Editing a nanobody against a Nocardioides anti-anti-sigma factor

The starting design was a 122-residue nanobody set against an anti-anti-sigma factor from Nocardioides.

Target sequence: MTTSVHTLSDVGATGDADGATIRLVGSFDARCTAEVRDALHALLAEHRTVVVDLAEVHGVDLTALRVLAAASHQAQREGHHVVLRGCGPAVRRLLHLSHLIRAVEVERVAVPA

Starting nanobody: EVQLLESGGGEVQPGGSLRLSCAASGSTFIVLYESWYRQAPGKQREWVSTIDVDGNTYYAESVKGRFTISRDNAKNTLYLQMSSLRAEDTAVYYCARTLPGPPPSSRAFTYWGQGTLVTVKP

The predicted pose of the binder on its target:
């Protein structure tokens, strides 16, 4: 890439406007929420739908889930979508207990986004 | 932080083959897309190939059918198998880890290697 990573890349550089997927690994908690928020901001500027793949996330806290919910809410206001993939039982339980399950969009079954 | 180091470049005859490697060290919480780019002297850097987080592969039309991108997650290494090389493939090849598409305002999720030179003799 040229020195301008944010400029026009060719068509085949995976600049798909329909959607993008990021995958998170490890513990998704307050220590990485700023990183995730910044990545979602960058992705939502370029894509209508961003899938957040949580299948390799081993732990999660409420602060992290609130970051996802806030991003989802903001995306919906702009006609975009943040979709959660790979939510295990612990993530689903915390979403329900925190009343955030309706604030996020969860991918049903292993349907590709 | 991630550091990337390419290897495997060199001189080959037209029609020859090379395999480039990109060893990664360090880690990020977010799994990034892995790509190869190249830059010929006096030209803009151009995209060559990408493998996404789901393992789907994408190729520039100029290399489709001749180049194969692959990844070994256990070794944290990205590969580019190049075959049927032509003089027009002469360039410095770079590996990169990026968010999907060009990031419009952030450089925090873009990592580049130092480059490895591939020369296809006329």
């Amino acid at each position: 890439m040229t020195t301008s990573v944010h400029t026009l890349s060719d068509v085949g550089a995976t600049g798909d406007a329909d959607g993008a997927t990021i995958r998170l690994v490890g513990s998704f908690d307050a220590r990485c929420t700023a990183e995730v928020r910044d990545a979602l901001h960058a992705l939502l500027a370029e894509h209508r739908t961003v899938v957040v793949d949580l299948a390799e996330v081993h732990g999660v806290d409420l602060t992290a889930l609130r970051v996802l919910a806030a991003a989802s809410h903001q995306a919906q206001r702009e006609g975009h979508h943040v979709v959660l993939r790979g939510c295990g039982p612990a993530v689903r339980r915390l979403l329900h207990l925190s009343h955030l399950i309706r604030a996020v969009e969860v991918e049903r079954v292993a349907v590709p986004a | 932080e991630v550091q990337l180091l390419e290897s495997g470049g060199g001189e080959v005859q037209p029609g020859g083959s090379l395999r480039l490697s990109c060893a990664a060290s360090g880690s990020t919480f977010i799994v990034l897309y892995e790509s190869w780019y190249r830059q010929a002297p006096g030209k803009q850097r151009e995209w060559v190939s990408t493998i996404d987080v789901d393992g789907n592969t994408y190729y520039a039309e100029s290399v489709k059918g001749r180049f194969t991108i692959s990844r070994d997650n256990a070794k944290n290494t990205l590969y580019l198998q190049m075959s049927s090389l032509r003089a027009e493939d002469t360039a410095v090849y770079y590996c990169a880890r990026t968010l999907p598409g060009p990031p419009p305002s952030s450089r925090a999720f873009t990592y580049w290697g130092q480059g490895t030179l591939v020369t296809v003799k006329p």

Numbering is sequential along each chain, with no antibody scheme. All structures and binding changes here were computed, and none was confirmed by measurement.

The binder's CDR1 lay along a target strand, with Phe29 and Val31 making backbone hydrogen bonds to target Val25 and Arg23. Binder Phe29 and Ile30 covered a largely hydrophobic patch around target Leu24 and Val36. From CDR3, Leu99 and Phe109 rested on the target helix carrying Glu35, Ala39 and Leu43. Binder Tyr33, Thr50 and Tyr58 gathered around target Thr14, and binder Asp54 formed salt bridges with target Arg23 and Arg85. Each round edited the best design so far.

1. The change was F29L+P102Y, and the predicted verdict was strongly destabilizing for binding. Binder Phe29 had spanned target Leu24 through Phe28, plus Cys32 and Val36, while Pro102 only grazed target Val5 and Glu46. Leucine offers less surface than phenylalanine, but the variant could not be placed reliably, so the cause stayed unclear.

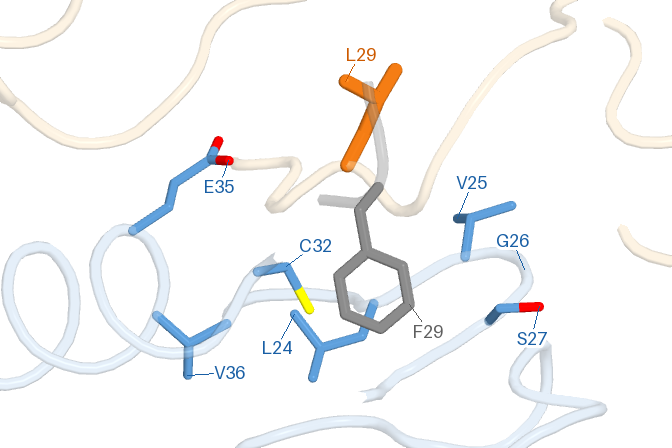
F29L is shown with the old side chain gray, the new one orange and target residues, including Leu24, Val25 and Cys32, blue. Dashes in these pictures mark polar contacts in a single prediction; the text goes by what most predictions agree on, which may be fewer bonds.

2. Introducing F29L+Y58D gave a steep decline in predicted binding. Alongside the smaller side chain at 29, a carboxylate replaced the binder ring that had leaned on target Thr14. No dependable pose emerged to show which edit mattered.

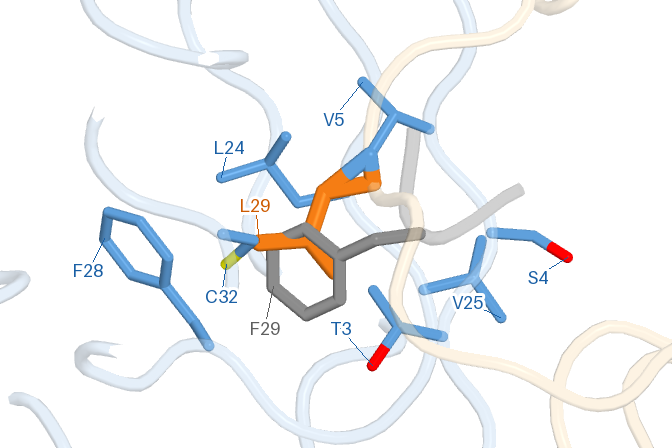
F29L is shown with target residues including Val5, Leu24 and Phe28.

3. With F29L+S105R, computed affinity for the target worsened greatly, and the starting design stayed. Binder Ser105 had no lasting contact to lose, and the position of the long, charged arginine could not be established. F29L was common to the losses so far, but had not been tested alone.

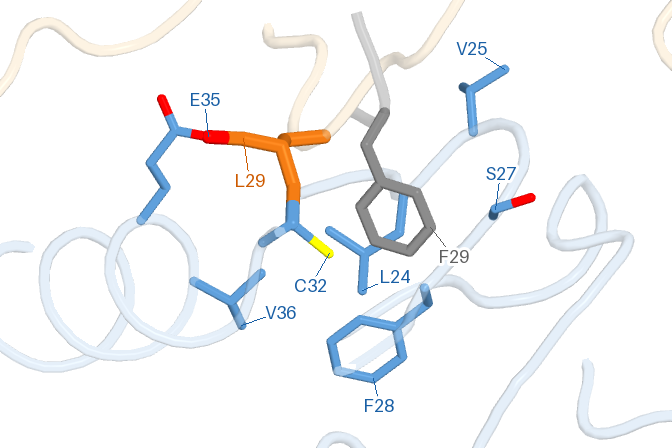
F29L appears beside target residues including Val25, Phe28 and Val36.

4. The modelled effect of F29L+Y33D was improved target engagement, and both edits were carried forward. Binder Leu29 kept the backbone bond to target Val25 and still nestled against Leu24, Phe28 and Cys32, while binder Asp33 gave up the tyrosine's contact with target Thr14. The nanobody shifted: its Thr28 and Tyr111 gained hydrogen bonds to target Glu35, and its Ala108 met target Ala42. Binder Trp47 and Thr50 left target Asp10 and Thr14, and binder Val53 lost its bond to target Arg23. Leucine may suit this new seating, which would explain why its result depended on the accompanying edit.

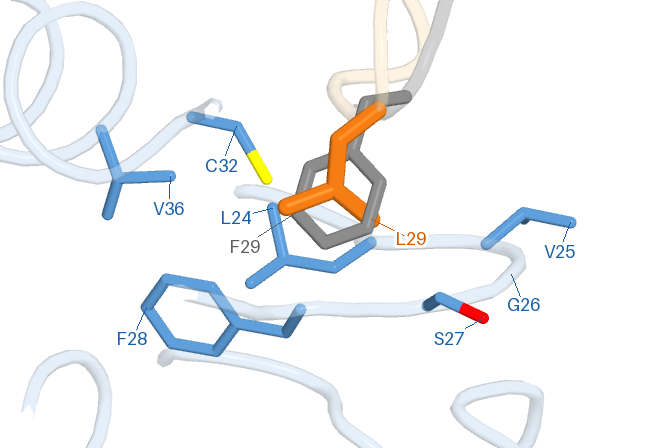
F29L is drawn with target Leu24 through Phe28, Cys32 and Val36.

5. The L29G+S105G variant's predicted affinity sank below that of the best design so far. In a shifted pose, binder Gly29 retained the backbone bond to target Val25 but had no side chain to cover the hydrophobic patch. Binder position 105 lost only a faint touch on target Glu46, so the missing leucine seems the likelier cause.

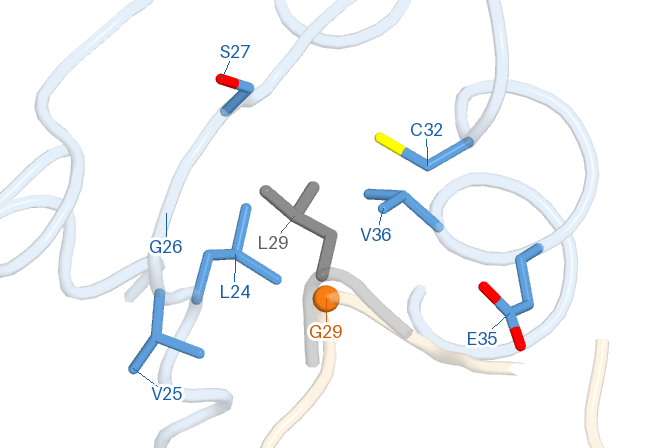
L29G is shown near target residues including Leu24, Val25 and Cys32.

6. T28F+G101N was predicted to make a far poorer binder than the best design so far. Phenylalanine lacks the hydroxyl of binder Thr28, and the hydrogen bond to target Glu35 vanished, leaving the ring just brushing target Val25. Binder Asn101, like the glycine, found no steady partner. The pose also moved, parting binder Ala108 from target Ala42.

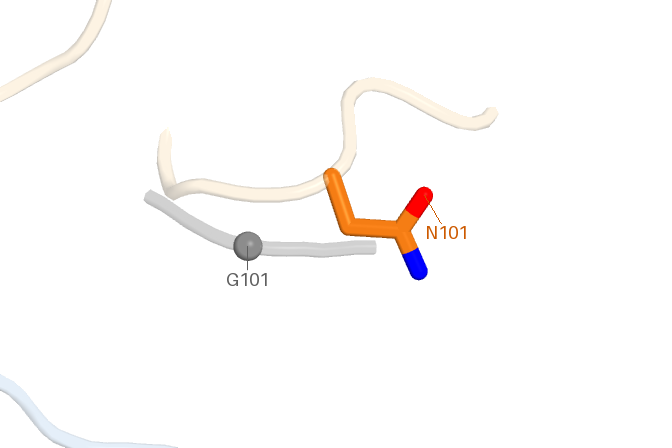
G101N is shown with the old binder laid onto the new pose and no target residue near enough to draw.

7. For V31Y+F109Y, the computed verdict was heavily destabilizing for binding. Binder Val31 had paired with the target strand at Arg23, and binder Phe109 had lain on target Glu35, Asp38 and Ala39. Extra bulk at the strand or a hydroxyl against the helix may have fitted badly, though there was no trustworthy pose to check.

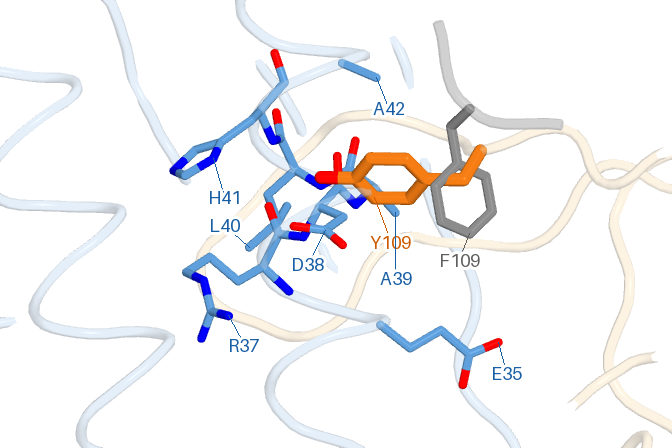
F109Y is overlaid on the earlier design's pose, near target Glu35, Asp38 and Ala39.

8. Putting in L99D+G101S brought a sharp drop in expected binding. Binder Leu99 had rested against target Leu43, whereas Gly101 had no regular contact. The variant found no convincing placement, plausibly because a charged aspartate is costly to bury against a leucine.

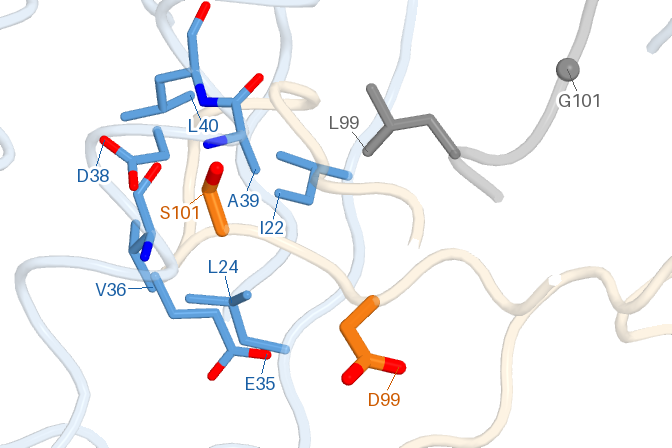
L99D and G101S are laid onto the earlier design's pose, with target residues including Ile22, Ala39 and Leu40.

9. Next came I30R+L99I, and modelled affinity worsened markedly. Binder Ile30 had sat among target Ile22, Leu24, Glu35 and Val36, a mostly nonpolar site that probably suits arginine poorly despite the glutamate. Isoleucine at binder position 99 also changed the shape facing target Leu43. Neither new side chain could be located with confidence.

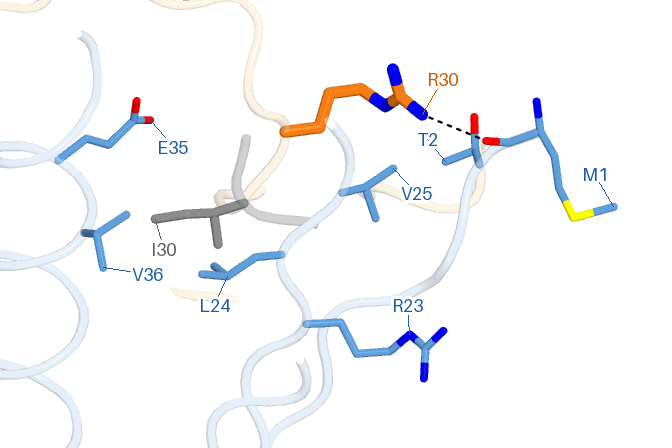
I30R is shown with target residues including Leu24, Glu35 and Val36.

10. Under L99N+S105N, predicted target engagement was greatly reduced. Binder Ser105 had scarcely reached target Glu46, so the more suspect edit was the polar amide replacing Leu99 opposite target Leu43. That remains an inference, since the complex had no well-defined arrangement.

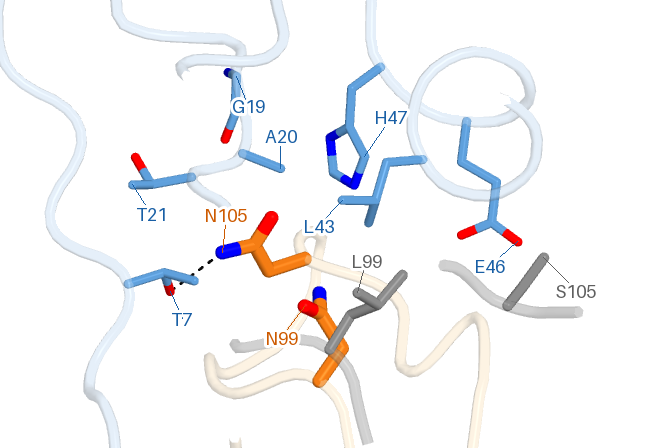
L99N and S105N appear with target residues including Leu43, Glu46 and His47.

11. The Y58D+G101V variant's computed affinity rose above that of the best design so far, and both edits were kept. Binder Val101 now pressed on target Leu43, adding a hydrophobic contact that glycine had not supplied. Binder position 58 went from skimming target Leu8 to no stable contact, and a shift in pose took binder Ala108 off target Ala42. The valine offers a tempting explanation, but the edits were not separated.

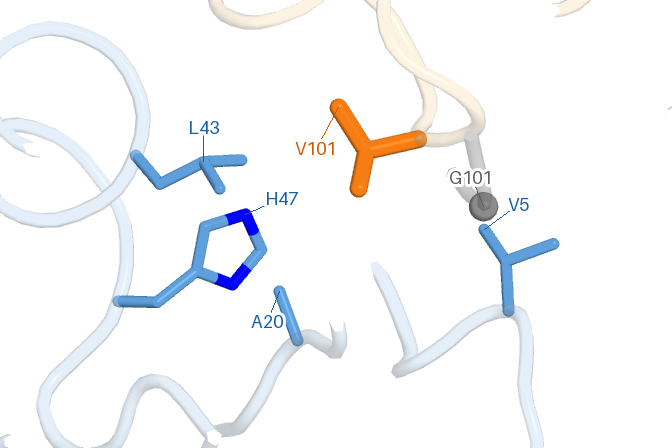
G101V is drawn with target Val5, Ala20, Leu43 and His47.

12. P102Y+S105R gave what was expected to be a much poorer binder. By now binder Ser105 sat against target Glu46, while Pro102 had no consistent contact. Arginine might look like a natural partner for glutamate, yet no credible pose formed, as in round 3, so there was no evidence of a salt bridge.

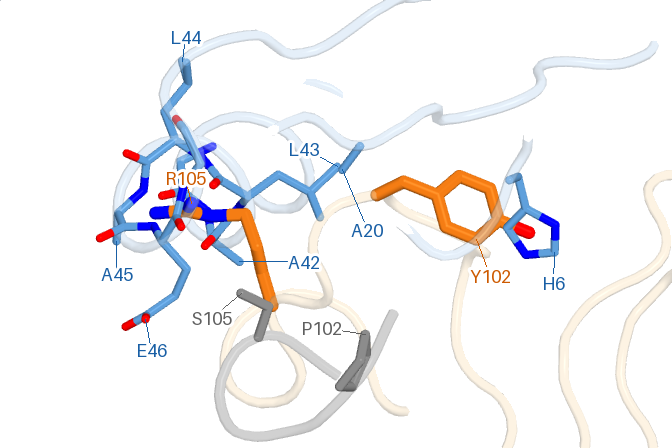
P102Y and S105R are placed on the earlier design's pose, with target residues including Leu43, Glu46 and His47.

13. The edits were I30V+F109M, and the prediction was severely destabilizing for binding. Valine took a carbon from the binder side chain facing target Ile22 and Leu24, and methionine replaced the flat ring over target Asp38 and Ala39 with a flexible chain. The binding geometry became uncertain, suggesting that hydrophobicity without the matching shape was insufficient.

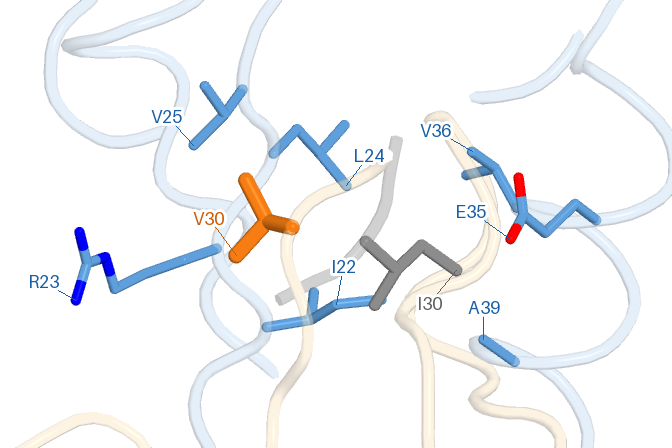
I30V is overlaid on the earlier design's pose beside target Ile22, Leu24 and Val36.

14. Introducing L29A+F109H produced a large decline in modelled binding. Alanine would reach little of the target patch that binder Leu29 had covered, and histidine is smaller and more polar than the Phe109 ring that had lain on the target helix. Either could have contributed, as the variant never settled into a reliable pose.

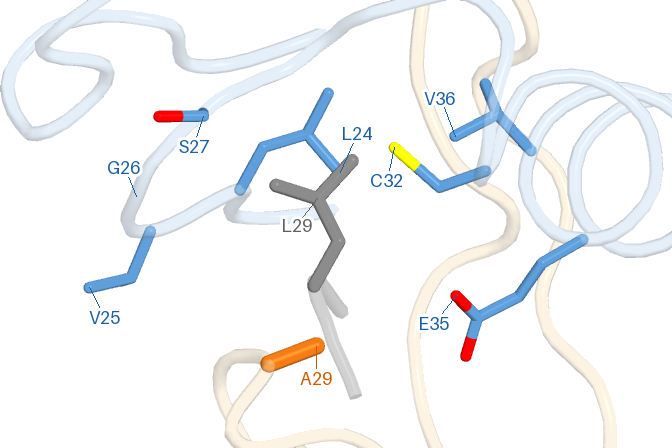
L29A is laid onto the earlier design's pose near target Leu24, Val25 and Cys32.

15. With I30V+V31L, predicted affinity for the target worsened substantially. Binder Ile30 had bridged the target's strand and helix, and Val31 had held target Arg23 through both packing and a backbone bond. These conservative swaps left no clear docking position, hinting that this stretch of CDR1 needs a close fit.

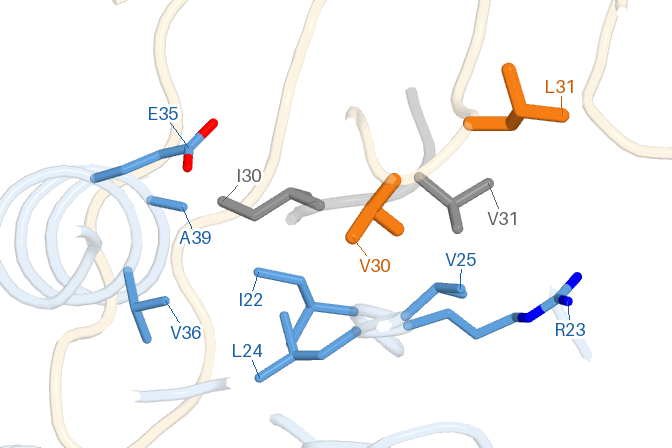
I30V and V31L are set on the earlier design's pose, with target residues including Ile22, Arg23 and Leu24.

16. The computed effect of L29F+V101T was much weaker target engagement. The pose shifted, and the restored binder Phe29 kept its backbone bond to target Val25 but lay against only Cys32. Binder Thr101, more polar than valine, merely grazed target Leu43 and His47, while binder Pro104 and Ser105 came away from target Glu46.

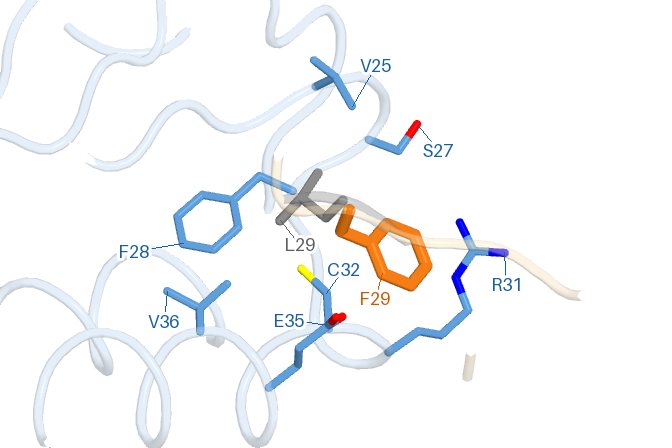
L29F is shown with target residues including Val25, Phe28 and Cys32.

17. The P100N+Y111L variant's expected affinity fell far below that of the best design so far. Binder Pro100 had only brushed target Thr21, although its ring may have stiffened CDR3. Leucine cannot reproduce a side-chain hydrogen bond like that from binder Tyr111 to target Glu35. The new contacts could not be determined.

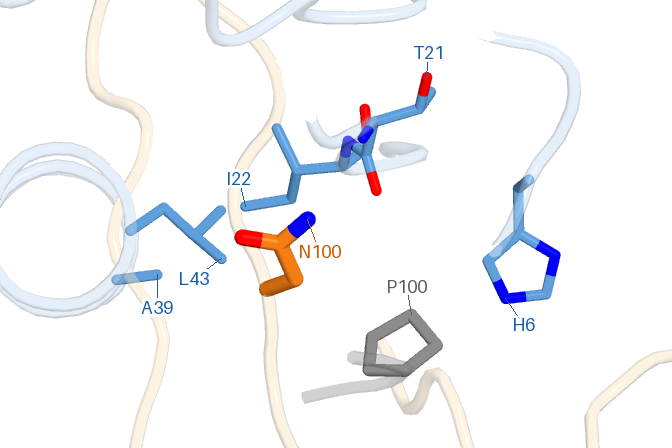
P100N is overlaid on the earlier design's pose, with target residues including Thr21, Ile22 and Leu43.

18. P102Y+R107S was predicted to make a better binder than the best design so far, and both edits were adopted. Binder Tyr102, like the proline, made no steady contact, and Ser107 lightly touched target Ala42 where arginine had been unengaged. Binder Leu29 traded target Gly26 for Val36, while binder Val101 and Pro104 lost their packing against target Leu43 and Glu46. These contacts do not readily explain the gain.

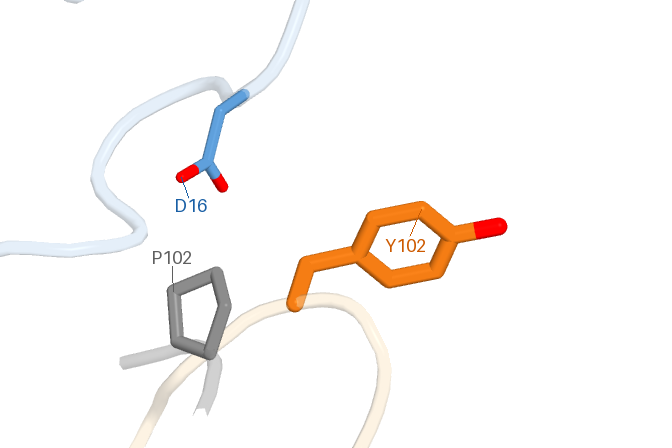
P102Y is shown with target Asp16, the old binder laid onto the new pose.

19. For L29F+V101N, the modelled verdict was strongly destabilizing for binding. Binder Phe29 kept the bond to target Val25 and the contact with Cys32, but left target Leu24, Phe28 and Val36 for Arg31 and a backbone hydrogen bond to Glu35. Binder Asn101 made only glancing contacts, as valine had. The shifted pose brought binder Leu99 onto target Ala39, apparently too little compensation.

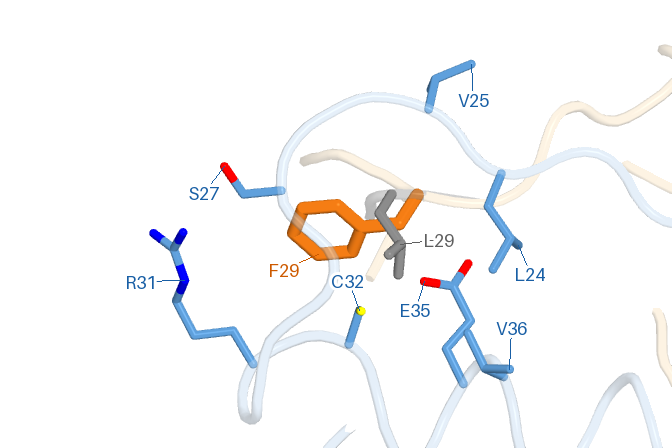
L29F appears with target residues including Val25, Arg31, Cys32 and Glu35.

The best design overall came from round 18 and carried F29L+Y33D+Y58D+G101V+P102Y+R107S. It was predicted to bind far better than the start, with a confidently modelled interface.

Final nanobody: EVQLLESGGGEVQPGGSLRLSCAASGSTLIVLDESWYRQAPGKQREWVSTIDVDGNTDYAESVKGRFTISRDNAKNTLYLQMSSLRAEDTAVYYCARTLPVYPPSSSAFTYWGQGTLVTVKP

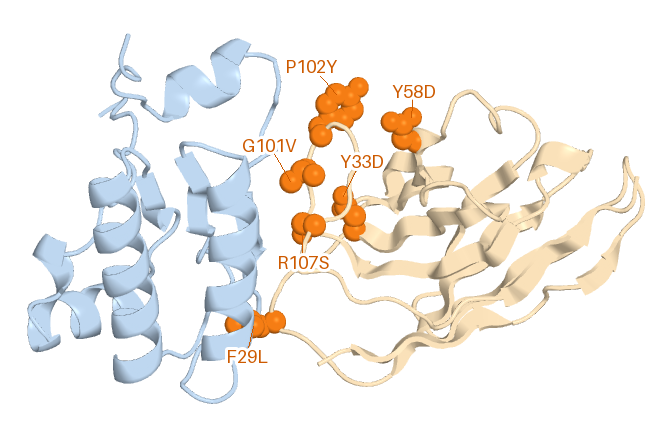
The whole final complex shows the target in pale blue, the binder in pale orange and the side chains that differ from the start as orange spheres.

The predictions favor a binder that pairs its backbone at positions 29 and 31 with target Val25 and Arg23, and covers the hydrophobic surface between that strand and the helix. In the final seating, this meant leucine at 29, isoleucine at 30 and a compact valine at 31. Along the helix, they favor an aliphatic binder Leu99 against target Leu43, an aromatic Phe109 over target Glu35, Asp38 and Ala39, and hydrogen bond donors at binder Thr28 and Tyr111 for target Glu35. The retained edits at 33, 58, 101, 102 and 107 ended with little direct contact, so their individual value is uncertain.

The predictions argue against putting charged or polar groups at the hydrophobic anchors, resizing those side chains, removing the partners of target Glu35, or placing arginine at binder position 105. All of this rests on paired edits, and context mattered: F29L, Y58D and P102Y each appeared in both a large predicted loss and a predicted gain.